# Sequence variants of a minibinder against a bacterial four helix bundle protein

Target, a bacterial four helix bundle protein: MDFVAELYKELEKFPAQERFGLTAQLQRAAISIPSNIAEGAARKNTRELVQFLHIARGSLSELDTQLEICLRVRHLERTAYDRLAGKLDEIGRMLNGLIKSLANRR

Starting binder: MSLEDLTPAEIVRRIAEDPEFAEFLGDLARDIQALADVYSERDGELGRRGVRRIVRRLLRRVRRFQRLVRREARRLRRRARRLAR

All structures and mutational effects below are computed predictions, not measurements.

## The edge of helix 1 and the middle of the interface

Round 1 concerns binder mutations E17T and V55P, and predicted binding worsens sharply. In the parent, here the starting binder, E17 touches target L76 and hydrogen-bonds to the target's E77 backbone, while V55 meets target A38. The variant cannot be placed reliably, plausibly because proline disrupts helix 3.

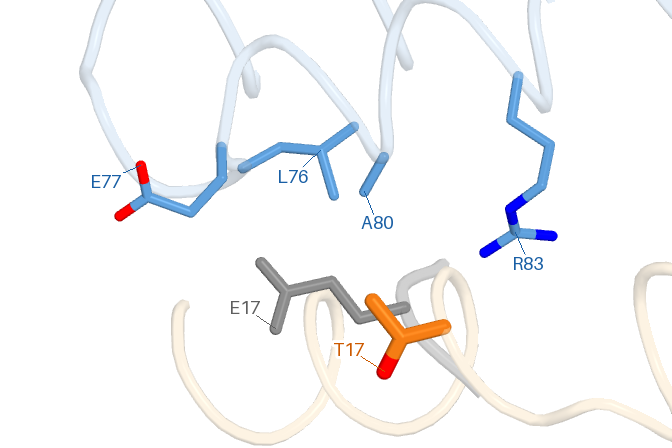
E17T beside target L76, E77, A80 and R83, with the old side chain gray, the new one orange and target residues blue. These views use one predicted model apiece and draw its polar contacts as dashes; a bond that most other predictions lack is treated as absent in the text.

As for L28E with R63L in round 2, the modelled binder ends up binding far worse, without a convincing pose. The parent's L28, in helix 2, rests against target I33, P34 and I91, whereas R63 has no consistent partner. Burying a carboxylate among those nonpolar residues is the likelier problem.

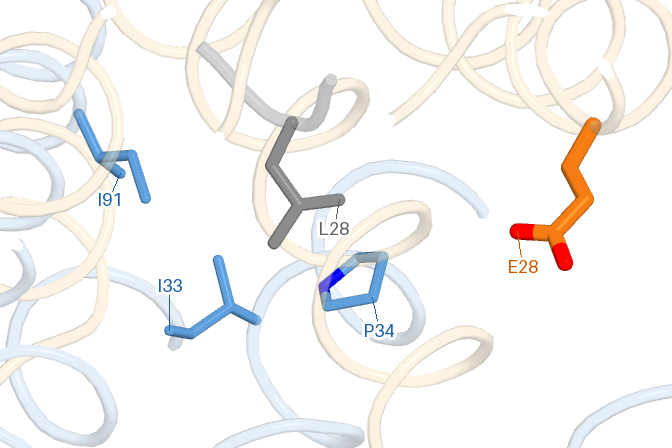
L28E overlaid on the parent's pose, with target I33, P34 and I91.

Introduced in round 3, E17Q and R70Q give a predicted affinity that is conserved. Binder Q17 still touches target L76 but lacks the hydrogen bond to E77, which therefore seems dispensable. Neither residue at binder position 70 engages the target steadily.

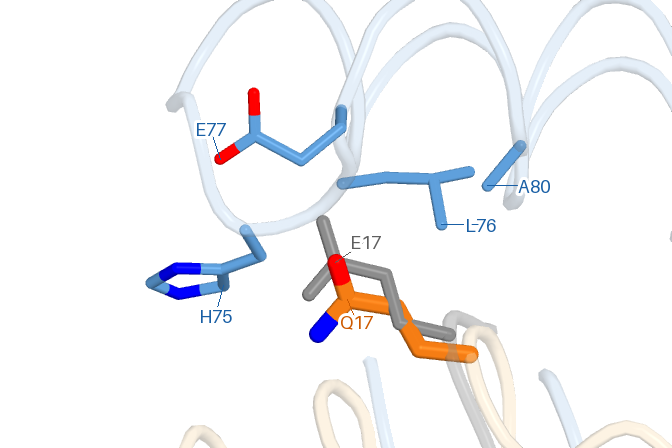
E17Q near target H75, L76, E77 and A80.

## Helix 3 and neighboring contacts

In round 4, F65Y and Q66F are expected to weaken binding. Binder position 65 exchanges packing against target Q27, A30 and I31 for a hydrogen bond to Q27. Binder F66 keeps target I31 and adds E10, L11 and F14. These gains may not repay the lost packing, which includes binder V51 against target A41.

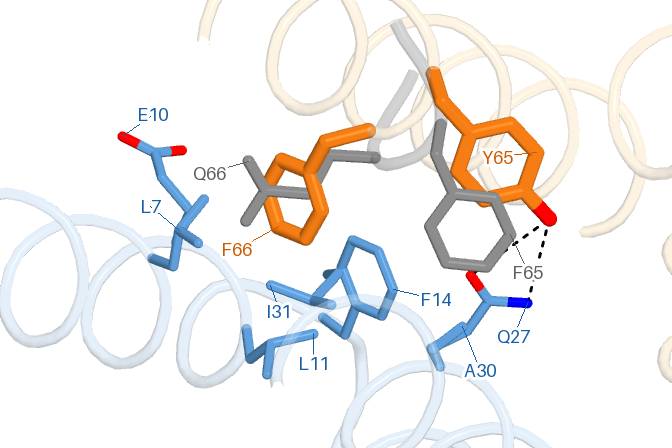
F65Y and Q66F with target L7, E10, L11, F14, Q27, A30 and I31.

Round 5 examines V12L and L25S, and computed binding falls steeply, leaving the complex poorly defined. The parent's V12, in helix 1, nestles among target L22, T23, L26 and C70, while its L25, in helix 2, lies against target K87, L88 and I91. Leucine could crowd the first site, and serine would leave the second underfilled.

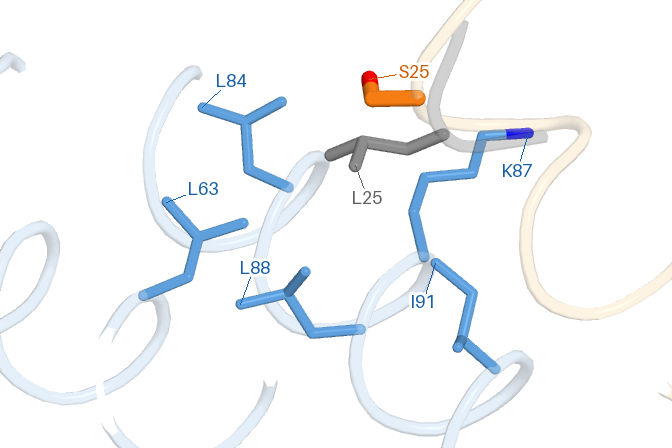
L25S superimposed on the parent's pose, near target L63, L84, K87, L88 and I91.

With I15E and V55H in round 6, the binder ends up with far weaker predicted binding and no dependable placement. The parent's I15 only grazes target L26, but a charge there may be unwelcome. Histidine may also be too bulky for the spot where binder V55 meets target A38.

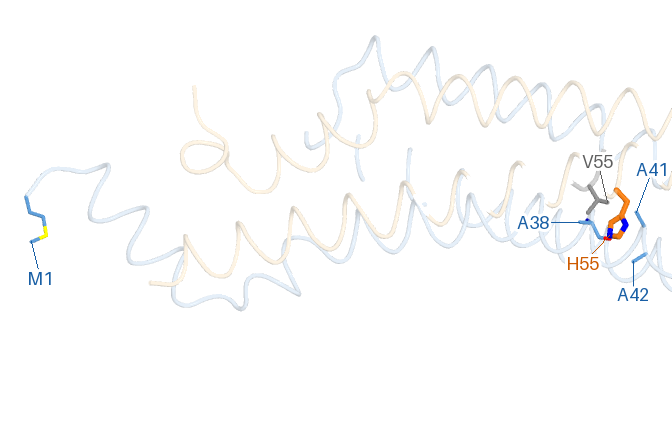
V55H near target M1, A38, A41 and A42.

Introduced in round 7, F21Y and L58F severely compromise modelled affinity, and no clear pose emerges. The parent's F21 contacts target L63 and L84, and its L58 contacts target P34 and I37. An added hydroxyl could disturb the first nonpolar site, or a rigid ring the second.

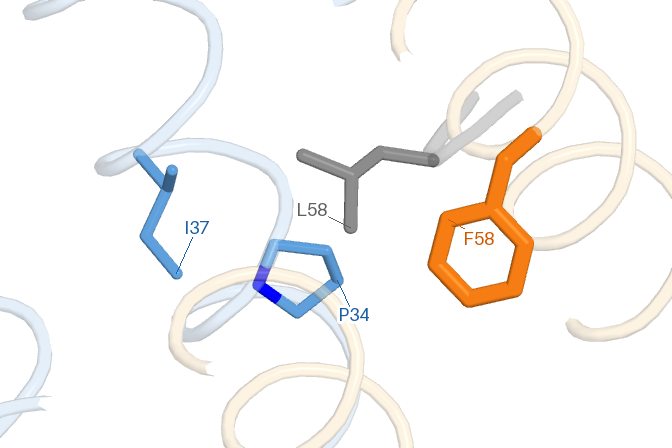
L58F placed on the parent's pose, against target P34 and I37.

The round 8 mutations, A9G and V69S, are expected to reduce affinity. These smaller binder residues only brush their respective target partners, H75 and Q27, and binder F65 also loses Q27. The thinner packing apparently outweighs gains that include a salt bridge between binder D43 and target R105.

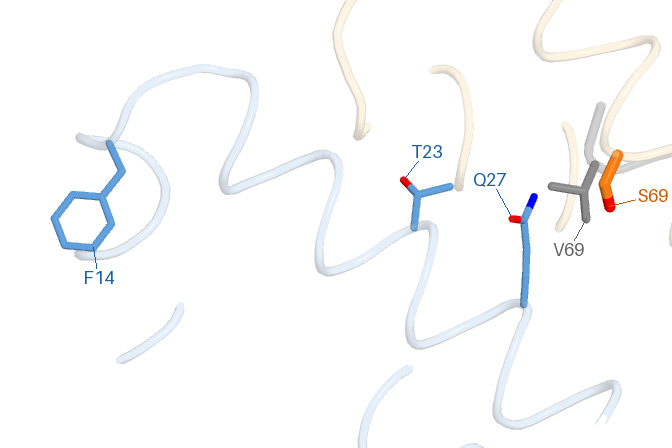
V69S with target F14, T23 and Q27.

Round 9 pairs A29M with Q66H, and predicted binding declines. In helix 2, methionine keeps alanine's contacts with target E90 and I91 and adds K87 and M94, while binder Q33 loses M94. Binder H66 gives up target I31 and scarcely reaches Q27. Either mutation could be responsible.

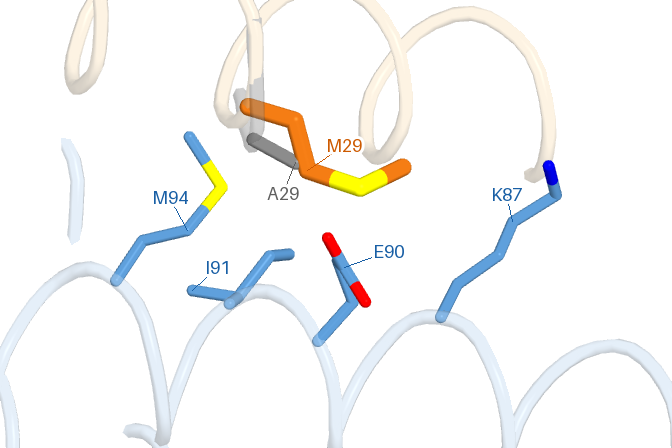
A29M among target K87, E90, I91 and M94.

## Around target L76 and along helix 2

As for E17S with R70N in round 10, the modelled binder ends up binding about as well as before. Its S17 lacks the hydrogen bond and hardly reaches target L76, while its N70 finds no stable partner. This tolerance points to V55P as the likelier culprit in round 1.

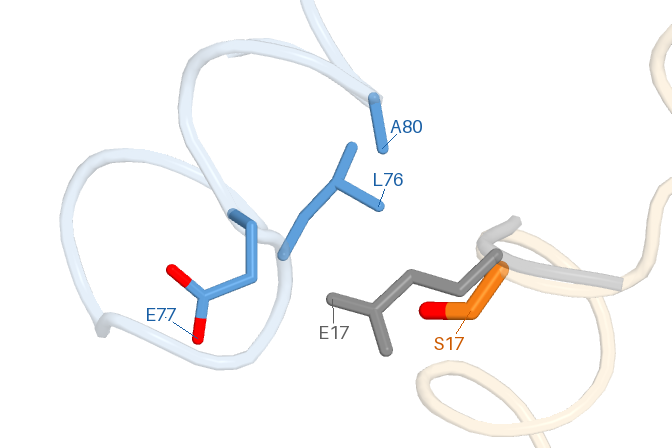
E17S beside target L76, E77 and A80.

Introduced in round 11, E17M and L59M leave computed affinity essentially unchanged. Binder M17 touches target A80 as well as L76, without evident benefit, and binder position 59 remains in marginal contact with target A38. The starting binder is still the parent.

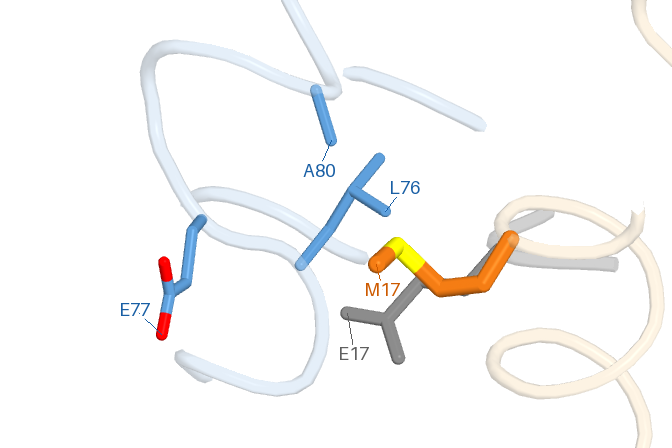
E17M alongside target L76, E77 and A80.

In round 12, L28F and A36L are expected to weaken binding greatly, and the variant's placement is uncertain. Both enlarge helix 2 residues that already meet the target: L28 at target I33, P34 and I91, and A36 at target L98. Overpacking at either site is a reasonable explanation.

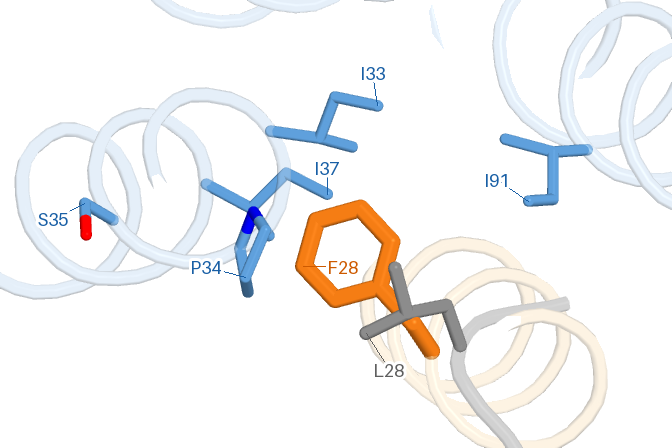
L28F overlaid on the parent's pose, with target I33, P34, S35, I37 and I91.

Round 13 turns to P8A and A16L in helix 1, and predicted binding improves. Where alanine reached only target L76, binder L16 also meets L26, L67, C70 and L84, apparently filling a hydrophobic pocket. Binder A8 forms a backbone hydrogen bond to target T23, which proline, lacking an amide hydrogen, only skimmed. The contributions cannot be separated, and both mutations enter the new parent.

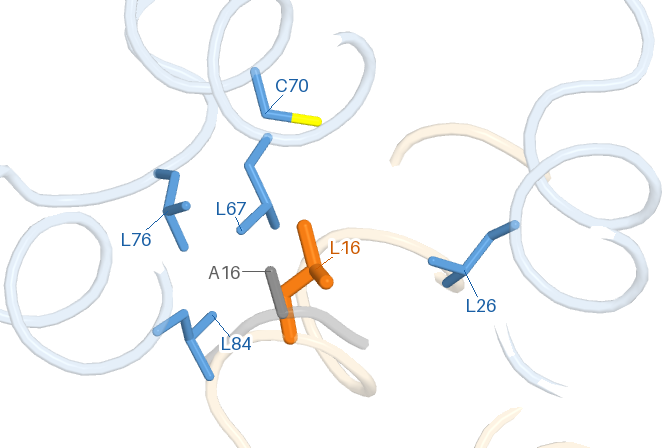
A16L among target L26, L67, C70, L76 and L84.

## The central face and the N-terminal helix

With R53A and L58M in round 14, the binder ends up near the parent in predicted affinity. Binder position 53 has no regular target partner either way. Binder M58 retains target P34 and I37, though not A38, so a flexible hydrophobic chain seems acceptable here. Neither mutation is kept.

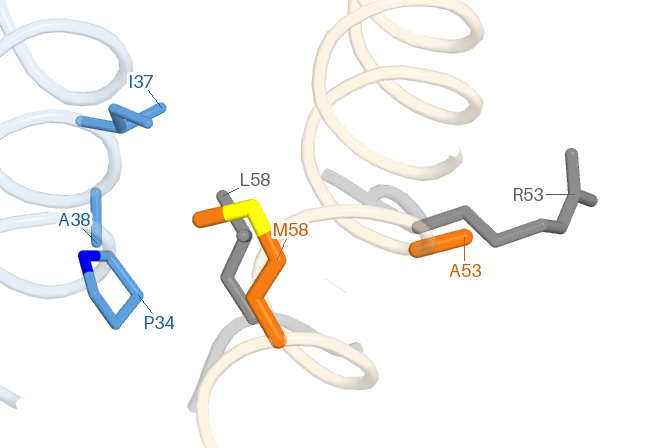
L58M and R53A, with target P34, I37 and A38.

Introduced in round 15, R13S and F21V lower the modelled affinity. Binder S13 touches target H75 and L76 but loses a backbone hydrogen bond to H75, as does binder A9. Binder V21 barely reaches target L84, which phenylalanine packed against. Either loss could explain the decline.

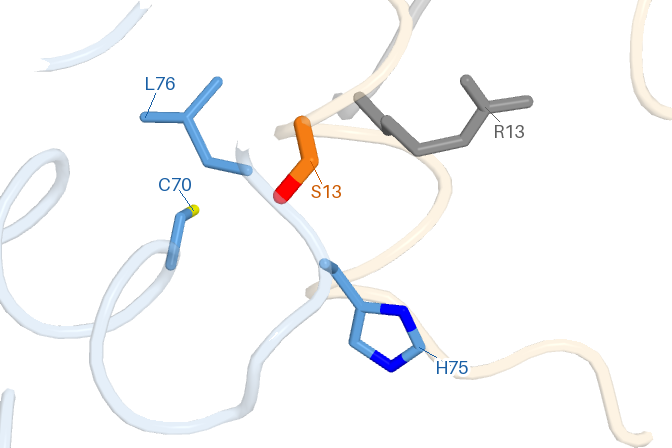
R13S near target C70, H75 and L76.

In round 16, T7L and I11L are expected to strengthen binding. Binder position 7, previously without a steady partner, now contacts target L7, E10, L11 and F14. Binder L11 settles against target F14 and T23, where isoleucine merely brushed T23, and binder L3 joins in at target E6, L7 and E10. This extended hydrophobic surface probably outweighs the lost contacts of binder M1 and L6. Both mutations are carried forward.

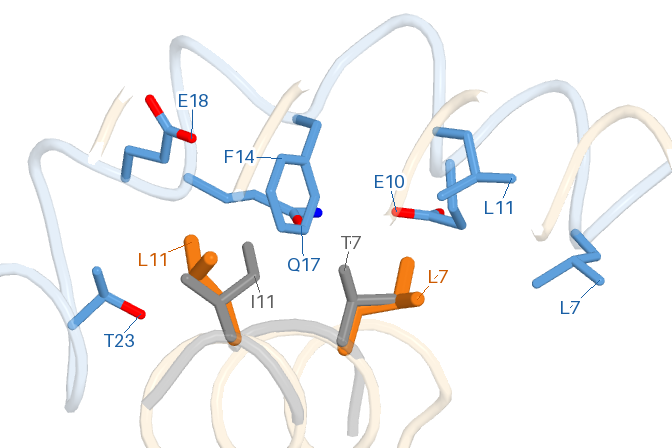
T7L and I11L with target L7, E10, L11, F14 and T23, the previous binder overlaid on the new pose.

Round 17 concerns L25K and L58G, and computed binding drops heavily, with no trustworthy pose. Lysine would put a positive charge beside target K87, L88 and I91, where the parent's leucine sits. Glycine would remove the packing against target P34, I37 and A38 and could loosen helix 3.

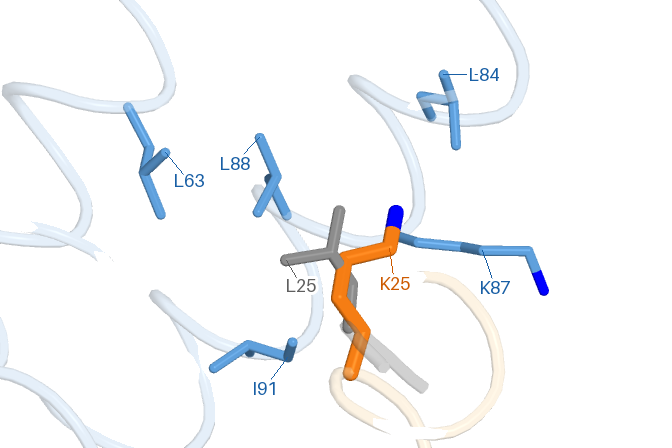
L25K near target L63, L84, K87, L88 and I91.

As for L11A with Q33F in round 18, the modelled binder ends up binding worse. Its A11 no longer reaches target F14 or T23, and its L3 and L7 both lose target E10. Binder F33 simply retains glutamine's contact with target M94, so the shortened side chain at position 11 is the more probable cause.

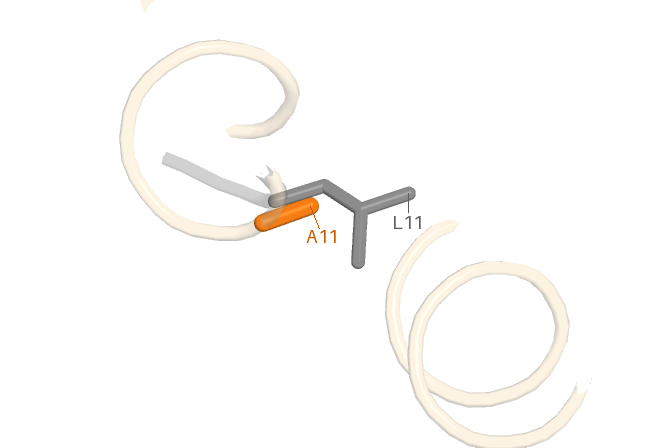
L11A, with the previous binder overlaid on the new pose and no target residue near enough to draw.

## The interface as a whole

The best design by predicted binding comes from round 16 and carries T7L, P8A, I11L and A16L.

Final binder: MSLEDLLAAELVRRILEDPEFAEFLGDLARDIQALADVYSERDGELGRRGVRRIVRRLLRRVRRFQRLVRREARRLRRRARRLAR

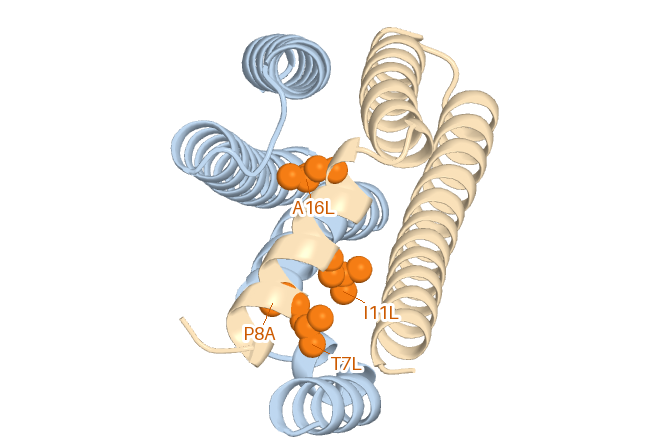
The final complex, with the target pale blue, the binder pale orange and side chains that differ from the start as orange spheres.

The predictions favor a broad hydrophobic face fitted closely to this target, although paired mutations make each positional preference an inference. In binder helix 1, they favor leucines at 7 and 11 around target F14, alanine at 8 beside target T23, and leucine at 16 in the pocket bounded by target L26, L67, C70, L76 and L84.

In binder helices 2 and 3, the favored designs keep F21 against target L84, L25 and L28 around target I91, leucine or methionine at 58 against target P34 and I37, and F65 over target Q27, A30 and I31. Binder I32 and Y39, never mutated, extend the interface toward target L98 and L102. Binder positions 17, 53, 59 and 70 appear more permissive.

The predictions argue against charged or small polar residues in the hydrophobic core, proline or glycine within helix 3, and trimming side chains that already pack. Added bulk looks useful where space remains, as at binder position 16, and risky at seemingly snug positions such as 12, 28, 36 and 55.